Student: The ELMO domain-containing protein of Perkinsus olseni offers a site where greasy side chains lie among polar groups and loop backbone. How does a binder cover the former without stranding the latter away from water?

The target's sequence is: MVQAARAYGPEFREMVAGSDGYGEGASNRFHYPFAATAINVHFMLLHYLRMVDGFSPVTKEGVLASDYERKVFASAMALTAGAFEDLFTATCMAVHTHWTRMVADEEATLMDFQESLAYGLSRAANALVKANPVRDEASWHRVLRNICISFPPPAAPSLV

The starting 94-residue minibinder is: NKLTKHEEIHIMNVLNFLIPYAQQGNYKYFEELIEKGFLTKEDVEKLLEAAKKGYDEVFKVIKEIIDRFDKLSPEDKEKLFKLLDEIFEDVLNS

Backbone model:
Amino acid sequence: MVQAARAYGPEFREMVAGSDGYGEGASNRFHYPFAATAINVHFMLLHYLRMVDGFSPVTKEGVLASDYERKVFASAMALTAGAFEDLFTATCMAVHTHWTRMVADEEATLMDFQESLAYGLSRAANALVKANPVRDEASWHRVLRNICISFPPPAAPSLV
Amino acid sequence: NKLTKHEEIHIMNVLNFLIPYAQQGNYKYFEELIEKGFLTKEDVEKLLEAAKKGYDEVFKVIKEIIDRFDKLSPEDKEKLFKLLDEIFEDVLNS
């Protein structure tokens, strides 16, 4: 139960609100069970980063992080304790964006949702492989926006 | 009477994340589903065998399970989703 207290802004809240109601008879084709989806995103990212073994809902050959991608992520972890939560949130937003696009014109299938998960992972992997190891919050933020352009800007530093 | 897409995705998501728990020896949640009559031991065995091959094979097993759930009475569907919600909440709190 460790979710960093990060303000990701209205885009994140909109994503969560739009997916609510999986047990309440949600009828809108744009709605999906966000919380259960987020657990899947969490596991697939841990598996991708080679932090856990076993099943991943989107495991394909060539989807595991290289030593370089792990190095980029490690540089983000050295910069901020919230690095994984940032990566997780950006990936969730990418999944959401893709799903919303798929269902915009027509009713999507169950496999199409699985493809949205794979899309989110692909965006995260592509952003990490293209990045240099990060040195500051601005460079990490650019990686996150390469995963999802809607990822909100960094929060202002706290003042005493 | 048919499951909504939202409901199907929810079932798939829950079954997906229960697999790693079982792979590490924690069958608690699958056992709850079996006890309530929603899954069989064979279902869980098929899921774990499929997981060794990849998500395409897991998806096939999940789809078979969902197709069976689609035929449940409205009352049993309500019980299923209540149990899935309880499992999901326990996972979030652990």
């Amino acid at each position: 139960m460790v979710q960093a207290a990060r303000a990701y802004g209205p885009e994140f809240r909109e994503m969560v609100a739009g997916s609510d109601g999986y047990g309440e008879g949600a009828s809108n084709r744009f709605h999906y069970p966000f919380a259960a989806t987020a657990i899947n995103v969490h596991f697939m990212l841990l598996h991708y980063l080679r932090m856990v073994d076993g099943f991943s809902p989107v495991t394909k050959e060539g989807v595991l992080a290289s030593d370089y991608e792990r190095k980029v992520f490690a540089s983000a972890m050295a910069l901020t304790a919230g690095a994984f939560e940032d990566l997780f949130t950006a990936t969730c937003m990418a999944v959401h964006t893709h799903w919303t696009r798929m269902v915009a014109d027509e009713e999507a299938t169950l496999m199409d949702f699985q493809e949205s998960l794979a899309y989110g992972l692909s965006r995260a992997a592509n952003a990490l492989v293209k990045a240099n190891p990060v040195r500051d919050e601005a460079s990490w933020h650019r990686v996150l926006r390469n995963i999802c352009i809607s990822f909100p800007p960094p929060a202002a530093p706290s003042l005493v | 009477n048919k499951l909504t897409k939202h409901e199907e995705i929810h079932i798939m998501n829950v079954l997906n994340f229960l697999i790693p728990y079982a792979q590490q020896g924690n069958y608690k949640y699958f056992e709850e589903l079996i006890e309530k009559g929603f899954l069989t031991k064979e279902d869980v065995e098929k899921l774990l065998e499929a997981a060794k091959k990849g998500y395409d094979e897991v998806f096939k097993v999940i789809k078979e399970i969902i197709d069976r759930f689609d035929k449940l009475s409205p009352e049993d569907k309500e019980k299923l989703f209540k149990l899935l919600d309880e499992i999901f909440e326990d996972v979030l709190n652990s």

Tutor: We can compare variants, each against the running best. All structures and outcomes here are computed, with no measured affinities behind them.

Student: In binder helix 1, M12 lies against target L110, F113 and Q114, and Q23 hydrogen-bonds to target F55's backbone. Is binding up, down or flat after M12T/Q23L?

Tutor: Predicted far down, with no reliable pose. Threonine probably covers less surface, and leucine's side chain cannot hydrogen-bond; either could be responsible.

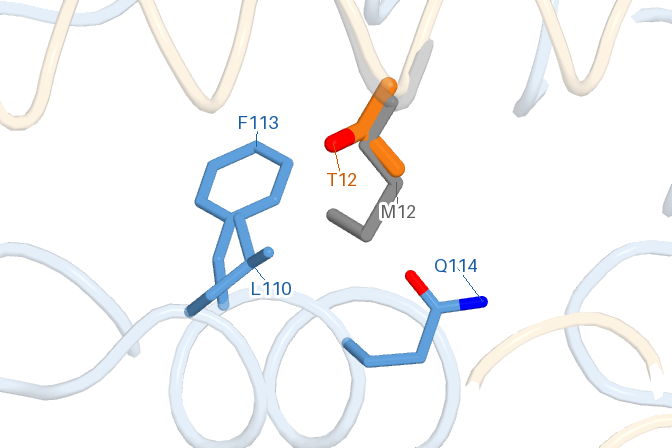
M12T is overlaid on the starting pose, old side chain gray and new orange, with target L110, F113 and Q114 blue. Dashes in these pictures mark polar contacts in a single prediction; the text follows the consensus of the predictions, so the two can differ.

Student: Along that helix, F17 touches target A36, I39 and F43, and I19 touches target F55. How does F17Y/I19W affect binding strength?

Tutor: Predicted strength increases, making this the running best. Y17 adds target N40 to its contacts, while W19 meets target P57 and hydrogen-bonds to F55's backbone. Either addition may help.

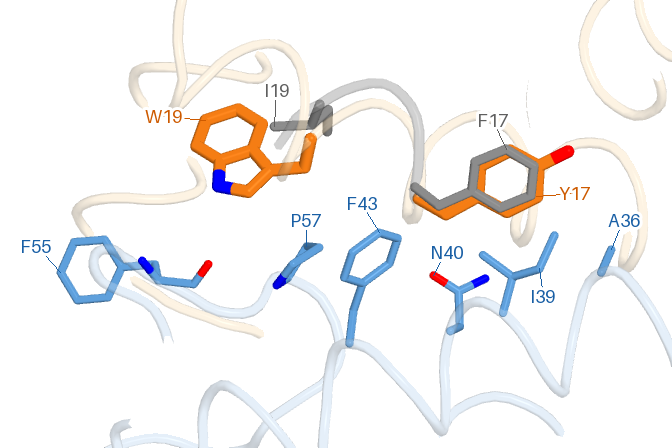
F17Y/I19W is shown with target A36, I39, N40, F43, F55 and P57.

Student: Binder K5, early in helix 1, and Q23 hydrogen-bond to the target backbone at A108 and F55, respectively. What should I expect from K5E/Q23M?

Tutor: Expect much weaker binding. No dependable placement emerges, perhaps because neither new side chain can donate those bonds.

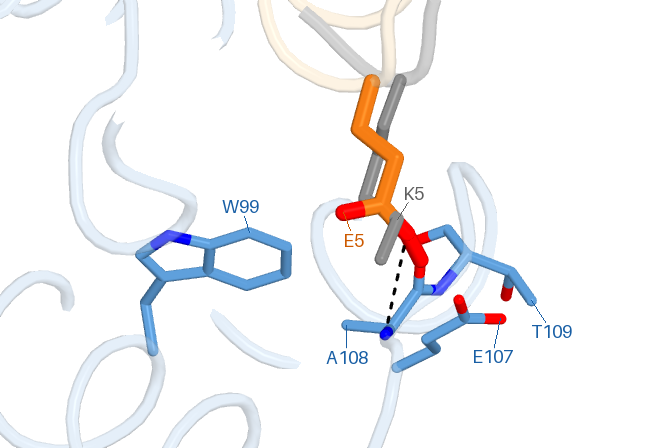
K5E is shown near target E107, A108 and T109.

Student: K5 has that same bond, and binder E8 grazes target L110. Would K5Y/E8F make the complex more or less stable?

Tutor: Far less stable, by prediction, with no trustworthy pose. Two aromatic rings may fit poorly where flexible, charged side chains sit.

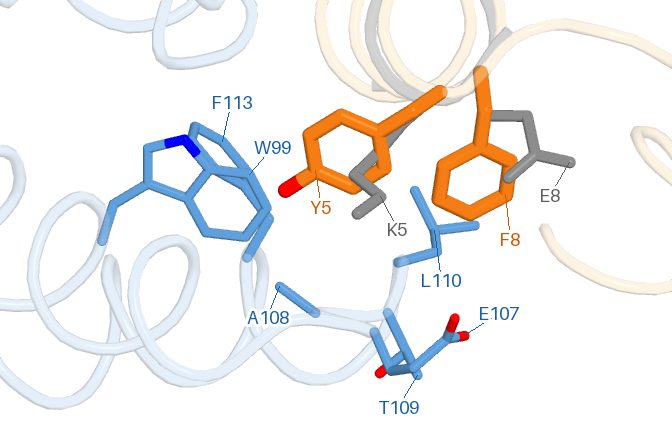
K5Y/E8F is overlaid on the earlier pose near target A108, T109 and L110.

Student: Binder Y17 contacts target A36, I39, N40 and F43, while F88 in helix 5 covers target A35, A36 and I39. What happens with Y17F/F88T?

Tutor: Predicted binding improves, and both changes carry forward. F17 keeps most of those contacts, and T88 touches only target A35. A smaller residue at 88 might relieve crowding, though its effect isn't isolated.

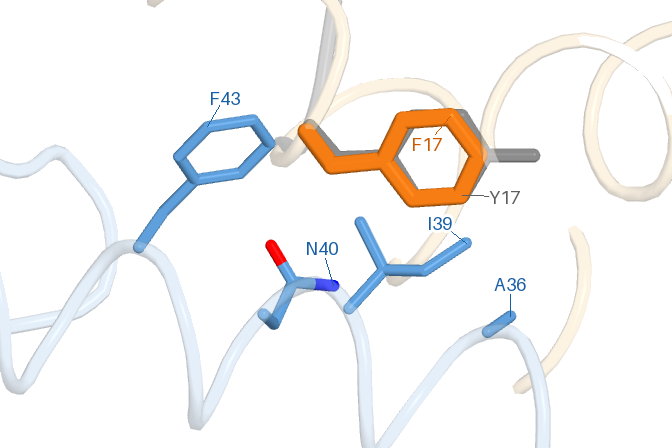
Y17F is shown with target A36, I39, N40 and F43.

Student: In binder helix 4, Y55 spans target V58, T59, K60, M111 and Q114, and I66 brushes target L110. Up, down or flat with Y55L/I66V?

Tutor: Sharply down in the prediction. L55 keeps the loop contacts but loses target M111 and Q114, and V66 makes no lasting contact. Leucine may be too short to bridge both patches.

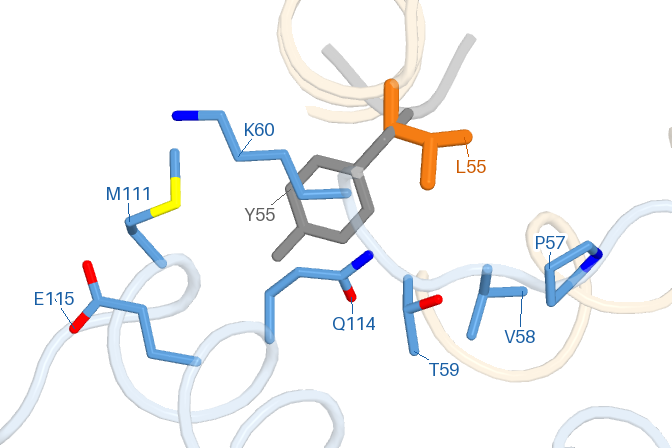
Y55L is shown with target V58, T59, K60, M111 and Q114.

Student: Binder N16 in helix 1 touches target V58, and F59 in helix 4 touches target L110 and M111. What is the impact of N16E/F59D?

Tutor: Modelled binding strength decreases. E16 gains a hydrogen bond to target Q114, but D59 loses target L110. Placing a charge against that greasy patch probably outweighs the gain.

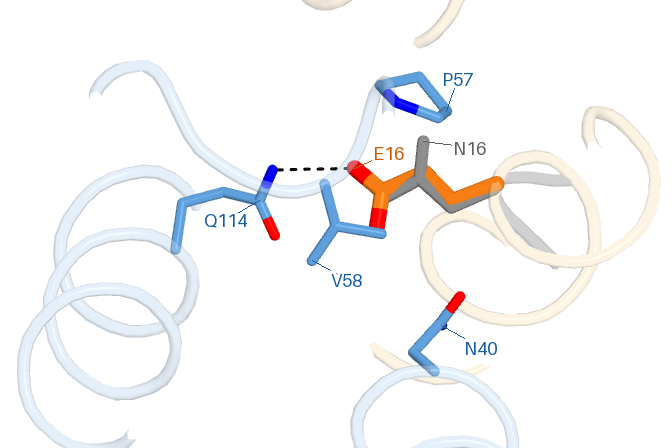
N16E is shown with target N40, P57, V58 and Q114.

Student: Binder F17 rests on target A36, I39 and F43, and nearby P20 shares F43. What would you expect of F17D/P20M?

Tutor: Expect far weaker binding, with no convincing pose. Burying aspartate is likely costly, although replacing proline could also reshape the helix.

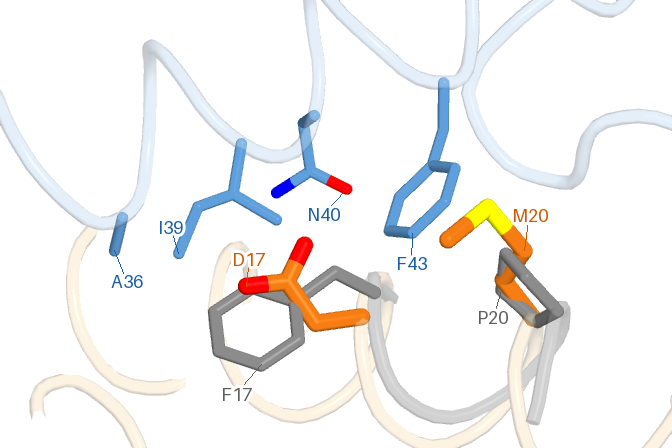
F17D/P20M is overlaid on the earlier pose beside target A36, I39, N40 and F43.

Student: Take F17 again, plus A51 in binder helix 3, which touches target F55. Is the complex more or less stable with F17A/A51L?

Tutor: About equally stable, as modelled. A17 loses target A36 and F43, while L51 adds target P57. The changes may offset each other, or the ring may be dispensable.

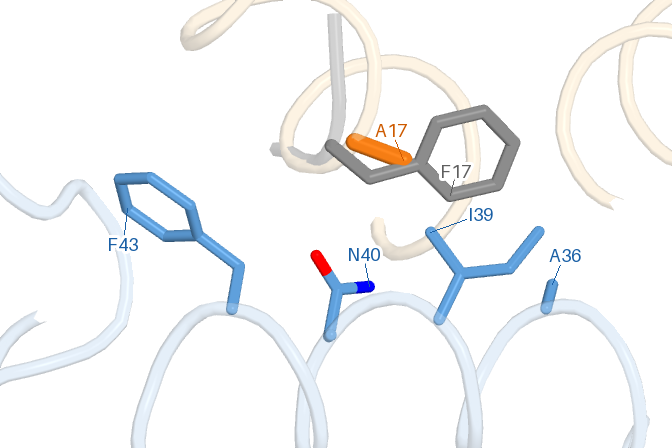
F17A is shown with target A36, I39, N40 and F43.

Student: Binder H6 in helix 1 meets target H31, Y32 and P33, and V91 in helix 5 meets target I39. What happens with H6M/V91F?

Tutor: Predicted binding weakens. M6 adds target G21 and Y22, and F91 adds target F43, but binder W19 and V58 lose target P57. Extra bulk may disturb the fit elsewhere.

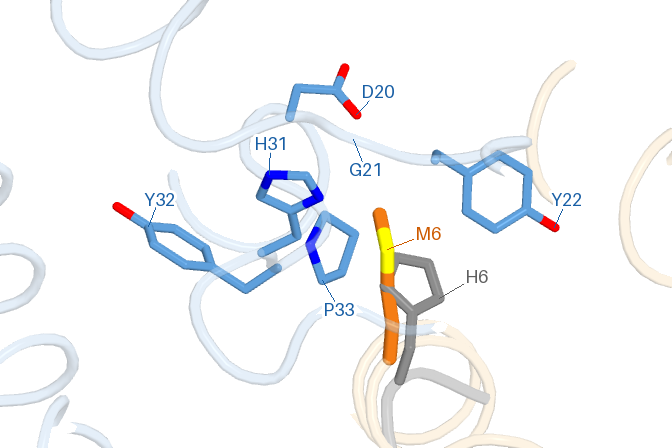
H6M is shown with target G21, Y22, H31, Y32 and P33.

Student: Binder W19 contacts target F55 and P57, hydrogen-bonding to F55's backbone, and Y21, also in helix 1, touches target F43. Up, down or flat after W19I/Y21L?

Tutor: Predicted up, so this becomes the running best. I19 keeps only target P57 and L21 keeps target F43, while binder N16 and P20 now reach P57 too. Smaller side chains may let the helix settle closer.

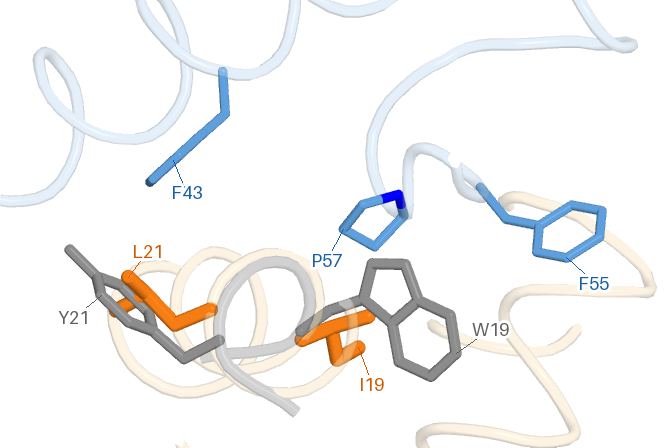
W19I/Y21L is shown with target F43, F55 and P57.

Student: Binder H10 in helix 1 touches target P33, and T88 now touches target A35 and A36. How does H10V/T88F affect binding strength?

Tutor: Computed strength drops steeply. V10 still meets target P33, and F88 meets only target A35. The contacts hardly explain so large a drop; crowding at 88 or losing histidine could contribute.

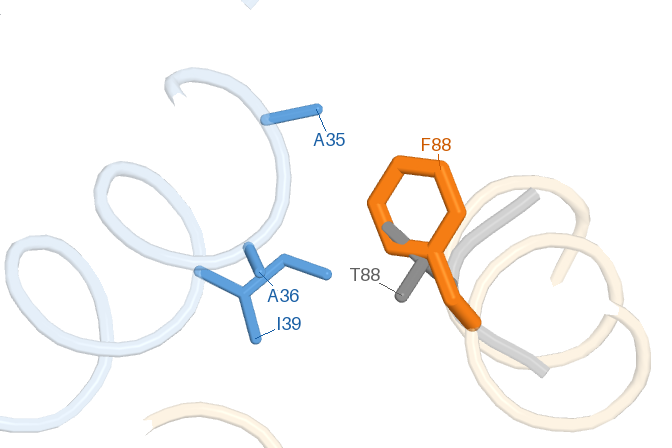
T88F is shown with target A35, A36 and I39.

Student: Binder P20 lies on target F43 and P57, with T88 as before. What should I expect from P20N/T88V?

Tutor: Expect roughly unchanged binding. N20 keeps both contacts and hydrogen-bonds to target H47, while V88 retains target A35. Valine resembles threonine in size, and the new bond may merely replace one to water.

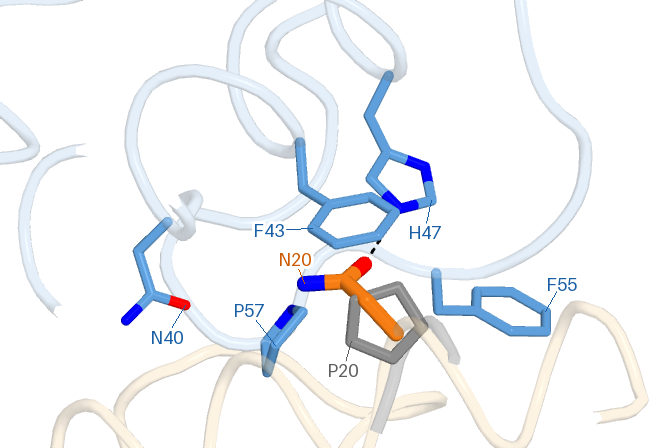
P20N is shown with target F43, H47 and P57.

Student: Binder I19 touches target P57, and L92 in helix 5 touches target M1 and I39. More or less stable with I19W/L92Y?

Tutor: Much less stable, by prediction. W19 adds target F55 and S56, Y92 trades target M1 for V2 and A35, and binder F17 loses its backbone hydrogen bond to target N40. I19W also appears in an earlier improvement, so Y92 or the changed surroundings may be responsible.

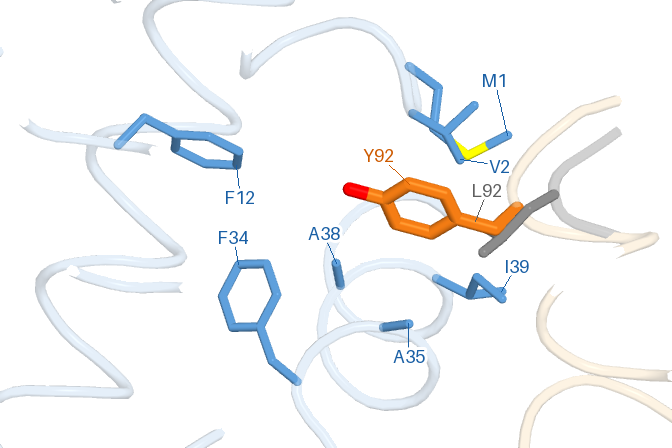
L92Y is shown with target M1, V2, A35 and I39.

Student: Binder M12 covers target L110, F113 and Q114, while A51 now only skims target F55. What happens with M12L/A51V?

Tutor: Predicted binding stays about level, so neither change is kept. L12 loses target F113, and V51 meets target F55, S56 and P57. Both remain hydrophobic, which may explain the tolerance.

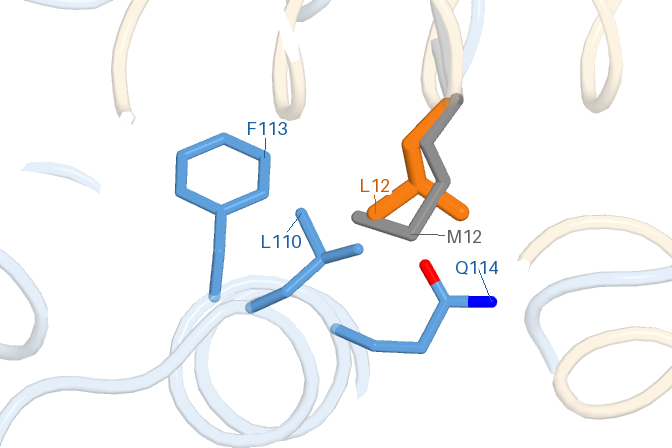
M12L is shown with target L110, F113 and Q114.

Student: Binder I9 in helix 1 nestles among target P33, W99, L110 and F113. Binder Y55 touches target V58, T59, K60 and Q114 and hydrogen-bonds to E115. Up, down or flat after I9D/Y55L?

Tutor: Far down in the model, and the binder shifts. D9 keeps only target F113, while L55 loses target K60, Q114 and E115 and moves onto F55 and P57. A charge in a greasy pocket and a shortened bridge are both plausible causes.

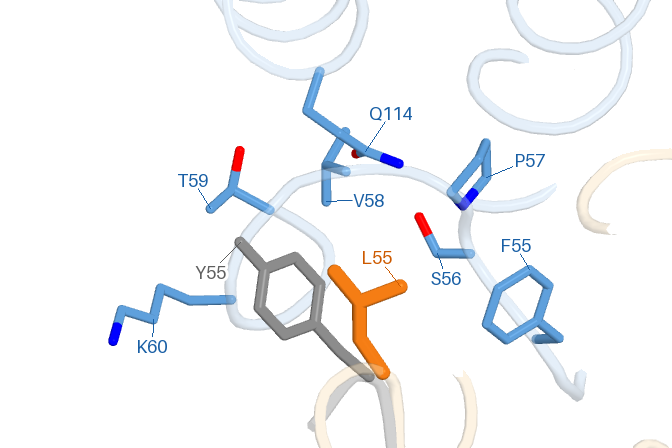
Y55L is shown near target F55, P57, V58, T59, K60 and Q114, with the old binder overlaid on the new pose.

Student: Which design is best overall?

Tutor: The one carrying Y21L/F88T relative to the start, since positions 17 and 19 revert. It ranks far above the start, with a confidently predicted interface.

Its sequence is: NKLTKHEEIHIMNVLNFLIPLAQQGNYKYFEELIEKGFLTKEDVEKLLEAAKKGYDEVFKVIKEIIDRFDKLSPEDKEKLFKLLDEITEDVLNS

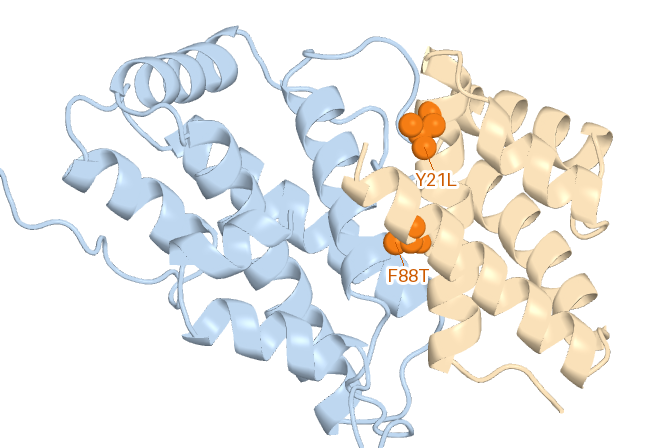
The final complex shows the target pale blue and the binder pale orange, with side chains differing from the start as orange spheres.

Student: So what does this target want from a binder?

Tutor: The predictions favor a largely hydrophobic face on helix 1: I9 and methionine or leucine at 12 around target L110, F17 and L21 against target F43, and I19 against target P57. Polar partners accompany them, with binder N13 bonding to target N40 and Q23 to target F55's backbone. On helix 4, they favor aromatics, with Y55 bridging the target's loop and Q114, and F59 covering target L110 and M111. On helix 5, a small residue at 88 seems preferred.

Binder positions 20 and 51 appear tolerant. The predictions disfavor variants that put aspartate at 9, 17 or 59, remove the hydrogen-bond donors at 5 or 23, shorten Y55, replace H6 or H10, or add rings at 88, 91 or 92. Because the changes come in pairs, each single-position preference remains an inference.